Q: The target is a Morganellaceae integrating conjugative element protein of the PFL_4704 family: MDRKAKTRYPAPLLVLLTRYAAQSLYAPLRTVEPVSGVQPLPLTLPKTLTALYPSEPLIARPLAGWQAAEYRVVAVKLTNQSAQKVVLDPRQLQGQFVSATFQHQWLDAKGTPEDTTTVYLVMKGKPDKAFPAEPPVRRTGGKAR

The starting design is a 64-residue minibinder: QEEEIRRLIRRLRELARRFPNSSDEVYVESSLPLTDSRGRRWRARLIAYRVGDEPYYMIMYVFD

Predicted complex (target, then binder):
């Protein structure tokens, strides 16, 4: 069986997609490196996620998605809700992802400039299948997702 | 694992400085095989890229 994508992609596609997502969000547009066949991925995920990183009090909000060939990348903003610094551990992520990449792997206390980061999650399936199921409706004190 | 990742980051930043163009598709072929407490295997790779003249680095964790 032939190794895939040797001549169409100069590096592993999961790396290229992750870089593309990071550049698309945070770099000047003219500096975004093209990826052959990349397309925006419409997201059907809830606006706020609670099941993605449940071990810490974070707000997780999907930002955007892209796809090329068999891979999809979704960027998710993670914001610390506590006064305690959080060191992010990829092993605490729930879901079926091929890779996870943090823009920076720590979050300072809520309200500080670095209380927010972005995680780039690469998957082969649809995001609805890769992301963990969100718990059902809240009973008290909750808000719409 | 953290100290190994710090050494990897330093080495990969040194390698990235040898690339002449800021928008190079720099993928440094370095993986650190790691095992979590449940025996699950994964690897850490460094992604190097530039925003203008500034280098940025992210660690990609690849799950088995």
């Amino acid at each position: 069986m032939d190794r895939k994508a040797k001549t169409r992609y100069p590096a592993p596609l999961l790396v290229l997609l992750t870089r593309y997502a990071a550049q698309s969000l945070y770099a000047p547009l003219r500096t975004v490196e093209p990826v052959s066949g990349v397309q925006p991925l419409p997201l059907t995920l809830p606006k706020t996620l609670t099941a993605l990183y449940p071990s810490e009090p974070l707000i997780a909000r999907p930002l955007a998605g892209w796809q090329a060939a068999e891979y999809r990348v979704v960027a998710v903003k993670l914001t610390n809700q506590s006064a305690q610094k959080v060191v992010l551990d990829p092993r605490q992520l729930q879901g079926q992802f091929v890779s996870a990449t943090f823009q920076h792997q720590w979050l300072d206390a809520k309200g500080t400039p670095e209380d927010t980061t972005t995680v780039y999650l690469v998957m082969k399936g649809k995001p609805d299948k890769a992301f963990p199921a969100e718990p059902p409706v809240r009973r008290t004190g909750g808000k719409a997702r | 694992q953290e100290e190994e990742i710090r050494r990897l980051i330093r080495r990969l930043r040194e390698l990235a400085r040898r690339f002449p163009n800021s928008s190079d598709e720099v993928y440094v072929e370095s993986s650190l095989p790691l095992t979590d407490s449940r025996g699950r295997r994964w690897r850490a790779r460094l992604i190097a890229y530039r925003v203008g003249d500034e280098p940025y680095y992210m660690i990609m964790y690849v799950f088995d």

How does it sit?

A: All structures and binding effects here are computed predictions, not measurements. The binder's third strand pairs with a target strand, Y61 and F63 making backbone hydrogen bonds to target A100 and V98. Binder M58 and M60 lie between that strand and a target helix. This design is our first reference, the best so far.

Q: Binder D36 rests against target R91, M58 contacts target A22, T101, Q103 and Y120, and V62 grazes the target strand. Does D36K/M58T/V62I reduce affinity?

A: No, predicted affinity holds, so the reference stays. K36 loses contact, but T58 keeps target T101 and hydrogen-bonds to target F102's backbone, while I62 reaches target L14. Gains may offset losses.

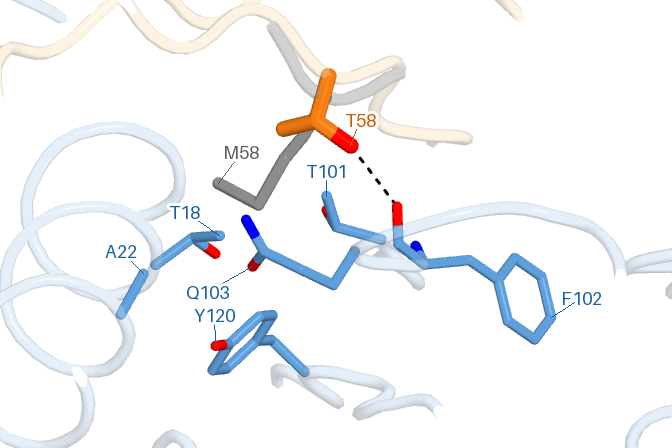
M58T near target T101 and F102, with the old side chain gray, the new orange and target residues blue. Here and below, any dashes link polar atoms that lie close in one sampled model; only those that persist from model to model count as bonds in the text.

Q: Binder S23 grazes target E33, while the Y61 and F63 rings both meet target P90. Could S23F/Y61L/F63Y cost some grip?

A: Yes, the predicted grip loosens. The binder cannot be placed reliably, so contacts offer no explanation.

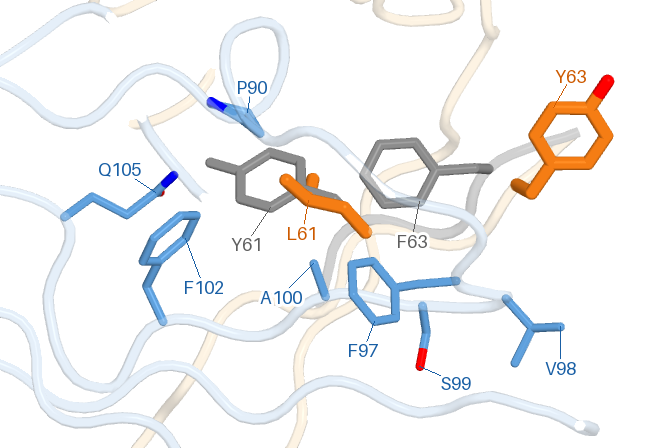
Y61L and F63Y near target P90, A100 and F102.

Q: Binder D24 has a backbone hydrogen bond with target R19, R40 brushes target R91, and I59 skims the target strand. What does D24Q/R40I/I59F do to the interaction?

A: Nothing notable in the prediction. Q24 and I40 lack steady contacts and F59 stays marginal, though a new salt bridge from binder E25 to target R19 may compensate.

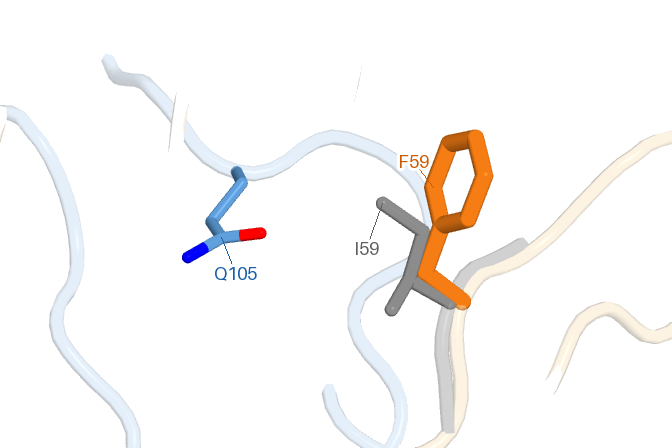
I59F near target Q105.

Q: Binder A48 hardly reaches target R19. Claim: A48R binds better than the reference. Agree or disagree?

A: Agree, it is predicted to bind better and becomes the reference. R48 itself remains marginal, but binder E4 gains a salt bridge with target R91 and I5 meets target D89, so the benefit may be indirect.

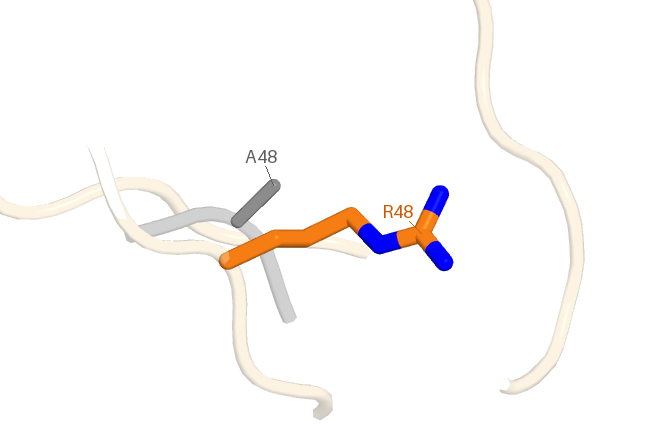
A48R, with no target residue close enough to draw.

Q: Binder R18 has no steady partner, and Y57 grazes target Q103. Is the effect of R18D/Y57F on affinity positive, negative or null?

A: Null, as modelled. Neither new residue holds a contact, suggesting both positions are peripheral.

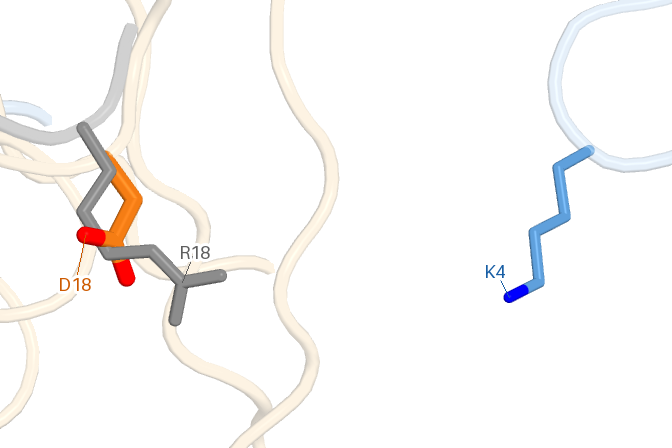
R18D near target K4.

Q: Binder W42 leans on target P90 and R91. Predict the consequence of W42Y for engagement.

A: Probably no change. Tyrosine keeps both contacts, so a smaller aromatic ring seems sufficient.

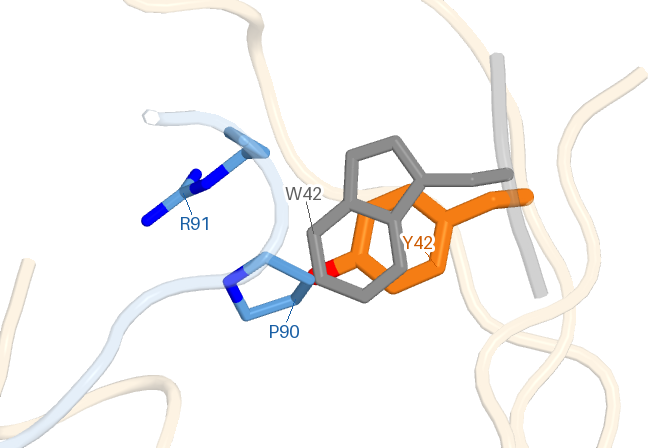
W42Y beside target P90 and R91.

Q: Binder E25 touches target K6 and salt-bridges target R8, while F63 covers target P90 and F97 through A100. Does E25M/F63L reduce affinity?

A: No, predicted affinity rises, and both mutations join the reference. M25 settles against target V15, L16 and R19, while L63 keeps only the backbone bond to target V98. Binder I59 adds one to target F102. Methionine plausibly suits the helix's hydrophobic surface, but neither mutation is tested alone.

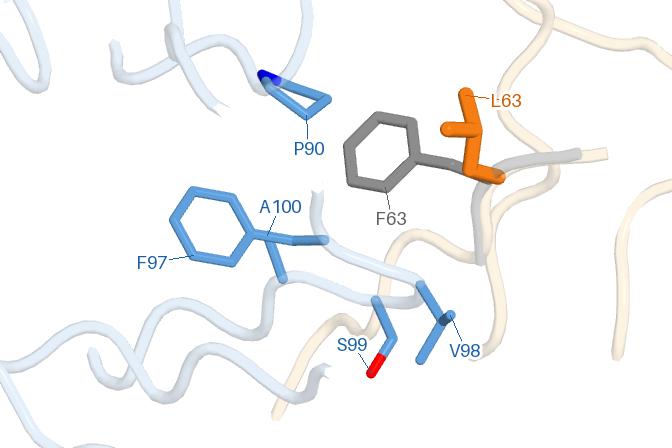
F63L near target P90 and V98.

Q: Binder D36 contacts target R91, and loop residue G52 brushes target T31. Could D36W/G52Y cost some grip?

A: Yes, the modelled grip loosens greatly. W36 meets target P90, R91 and L93, and Y52 meets target P28, yet binder W42 loses target P90 and I59 loses its backbone bond. The added bulk may displace neighbors, or the loop may need glycine's flexibility.

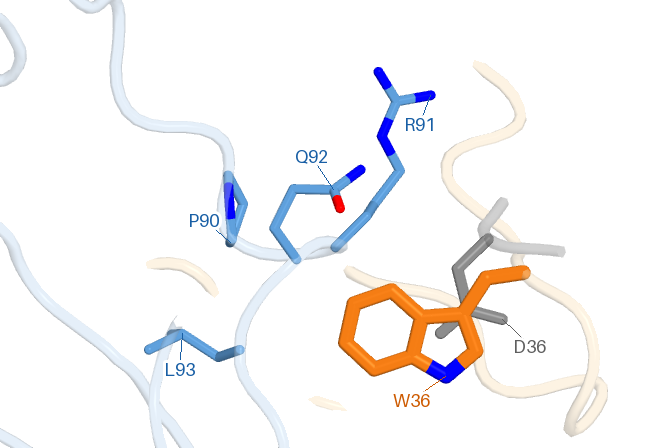
D36W beside target P90, R91 and L93.

Q: Binder R6 sits near the like-charged target K85, Y27 grazes target P12, and I59 bonds to target F102's backbone. Say what R6K/Y27R/I59L does.

A: It loosens the predicted interaction. All three replacements make only glancing contact. The backbone bond disappears, which may contribute, though the cause is not isolated.

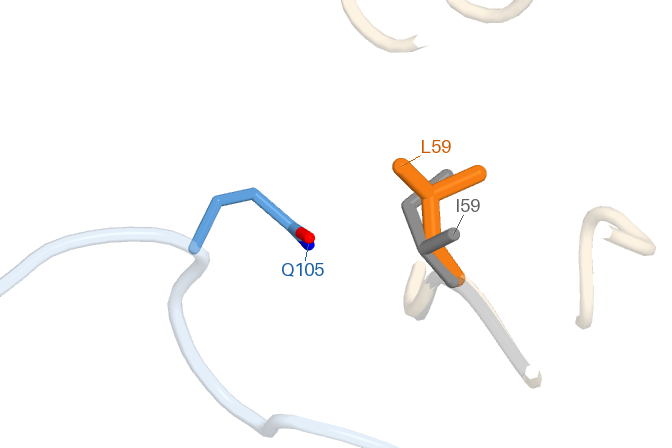
I59L near target Q105.

Q: Binder R40 hydrogen-bonds to the backbone of target L93 and G95, and Y56 brushes target Q103. Claim: R40E/Y56G beats the reference. Agree?

A: Disagree; it is predicted to be about equal. Both positions lose contact, so those hydrogen bonds appear dispensable.

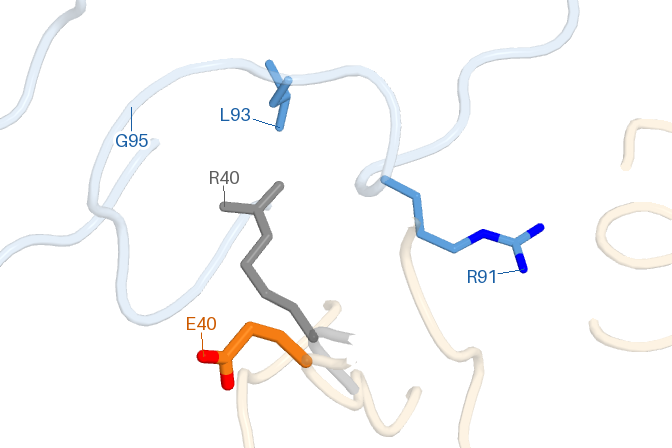
R40E near target R91, L93 and G95.

Q: Binder F19 has no steady contact, while M60 nestles among target L14, V15, T18, S99 and T101. Is F19Y/M60L positive, negative or null for affinity?

A: Null, by prediction. Y19 stays uninvolved, and L60 keeps the same partners, probably because it is similarly sized and hydrophobic. Binder I59 loses its backbone bond here too, so that bond seems inessential.

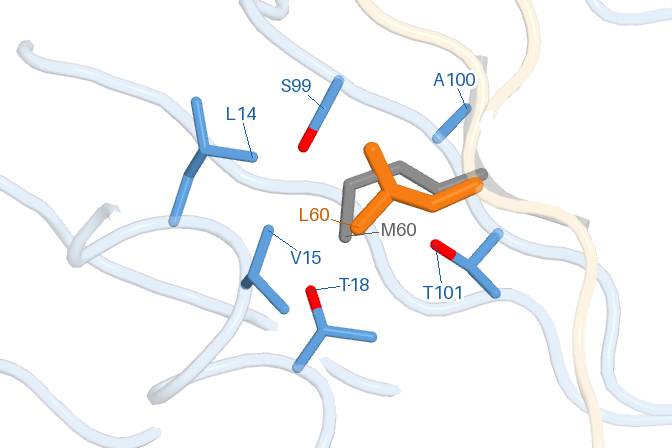
M60L among target L14, V15, T18 and T101.

Q: Binder Q1 skims target D89, R91 and Q92. Y61 contacts target P90, F102 and Q105, hydrogen-bonding to the last. What do you predict for Q1S/Y61F?

A: Probably unchanged engagement. S1 stays marginal, while F61 loses target Q105 but keeps target P90 and F102. The ring apparently matters more than the hydroxyl.

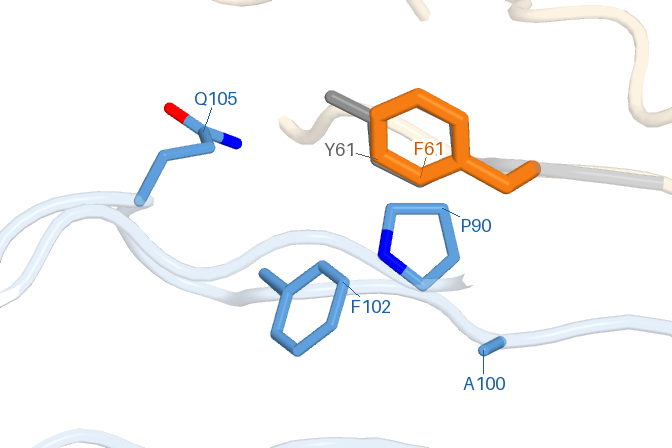
Y61F near target P90, F102 and Q105.

Q: Binder R6 still neighbors target K85, and Y61 spans target P90, F102 and Q105. Does R6T/Y61G reduce affinity?

A: Yes, predicted affinity falls sharply. T6 grazes target V87, and G61 retains only the backbone bond to target A100. Glycine likely leaves a cavity and destabilizes the strand, though R6T may contribute.

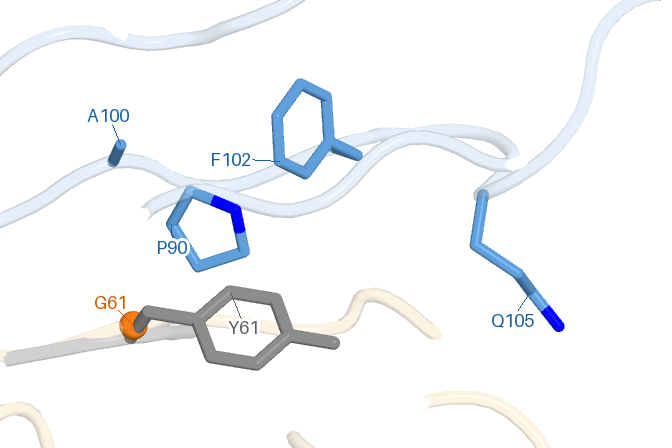
Y61G near target P90, A100 and F102.

Q: Binder I9 touches target Q105, and R40 bonds to target L93 and G95. Could I9V/R40E cost some grip?

A: No, the computed grip stays as before. V9 meets target Q105 and W106, apparently an adequate substitute, and E40 again sheds its contacts without evident cost.

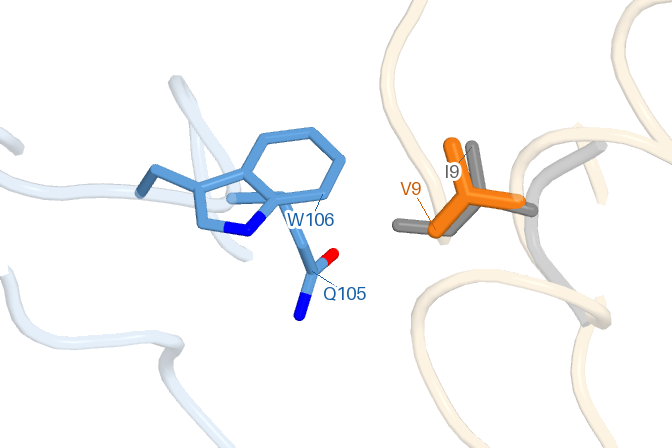
I9V beside target Q105 and W106.

Q: Binder R45 skims target P12, L14 and V15, Y49 lies against target R19 and Q23, and D53 has no steady partner. What does R45Y/Y49V/D53G do?

A: It tightens the predicted interaction and becomes the reference. Y45 lies along target R8, Y9 and P10, V49 keeps target R19, and G53 remains free. Binder L34 gains target P90, and V51 gains target Y26. A neutral ring may suit the loop around target R8 better than a positive charge, but credit belongs to the trio.

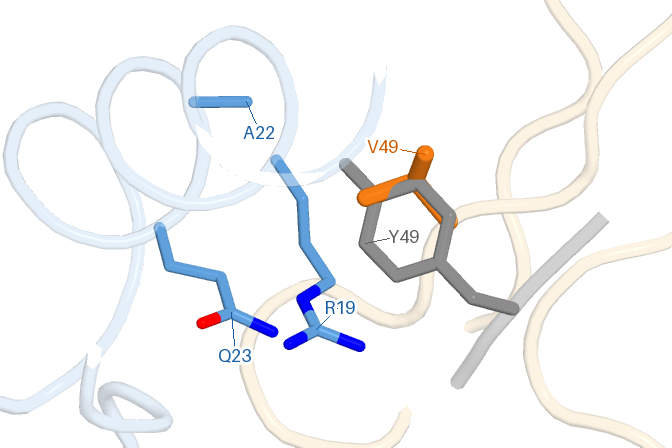
Y49V near target R19, A22 and Q23.

Q: Binder E4 forms a salt bridge with target R91. Claim: E4K is the better binder. Agree?

A: Disagree; it is predicted to bind worse. K4 finds no steady partner. With no other mutation involved, the lost charge pairing is the likely cause.

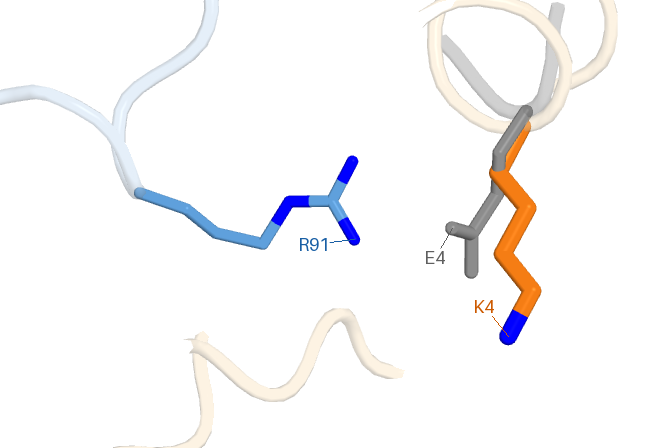
E4K near target R91.

Q: Binder S30 has no steady contact, T35 makes a backbone hydrogen bond with target R91, and Y61 contacts target P90 and F102. Is S30E/T35I/Y61F positive, negative or null?

A: Strongly negative in the prediction. E30 stays free, I35 loses the bond, and F61 keeps its partners and adds target Q105. Binder M25 loses target V15, and L34 loses target P90. Since Y61F is tolerated in an earlier design, S30E or T35I seems more likely responsible.

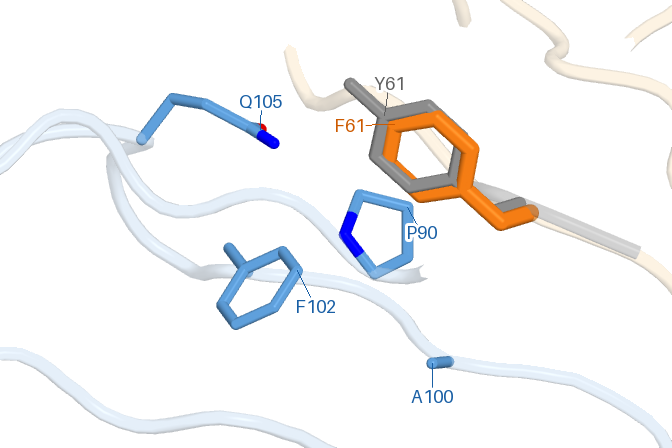
Y61F near target P90, F102 and Q105.

Q: Which design is best overall?

A: The one carrying E25M/R45Y/A48R/Y49V/D53G/F63L, predicted to bind far better than the start, with a confidently modelled interface: QEEEIRRLIRRLRELARRFPNSSDMVYVESSLPLTDSRGRRWRAYLIRVRVGGEPYYMIMYVLD

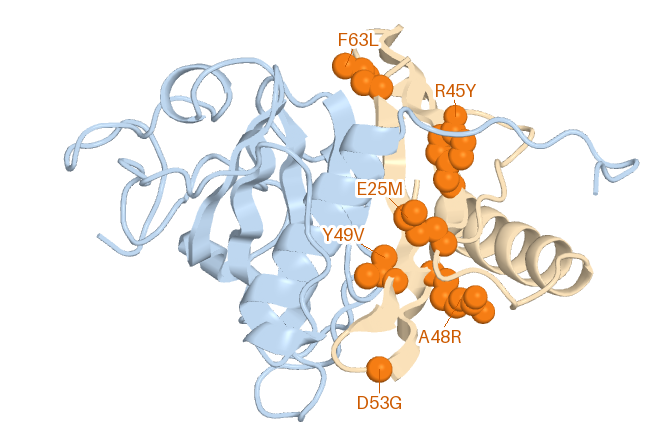
The final complex, with the target pale blue, the binder pale orange and mutated side chains as orange spheres.

Q: What does this target want from a binder?

A: The predictions favor a strand paired through binder positions 61 and 63 to target A100 and V98, with an aromatic ring at 61 and methionine or leucine at 60. Leucine suffices at 63, and tryptophan or tyrosine serves at 42. They also favor an acid at 4 facing target R91, arginine at 48 and, within their combinations, methionine at 25 against the target helix and tyrosine at 45 along the preceding loop.

They disfavor lysine at binder position 4. On the less certain evidence of combined mutations, they also disfavor removing the ring at 61, adding bulk at 36 and 52, R6K/Y27R/I59L, and S30E with T35I.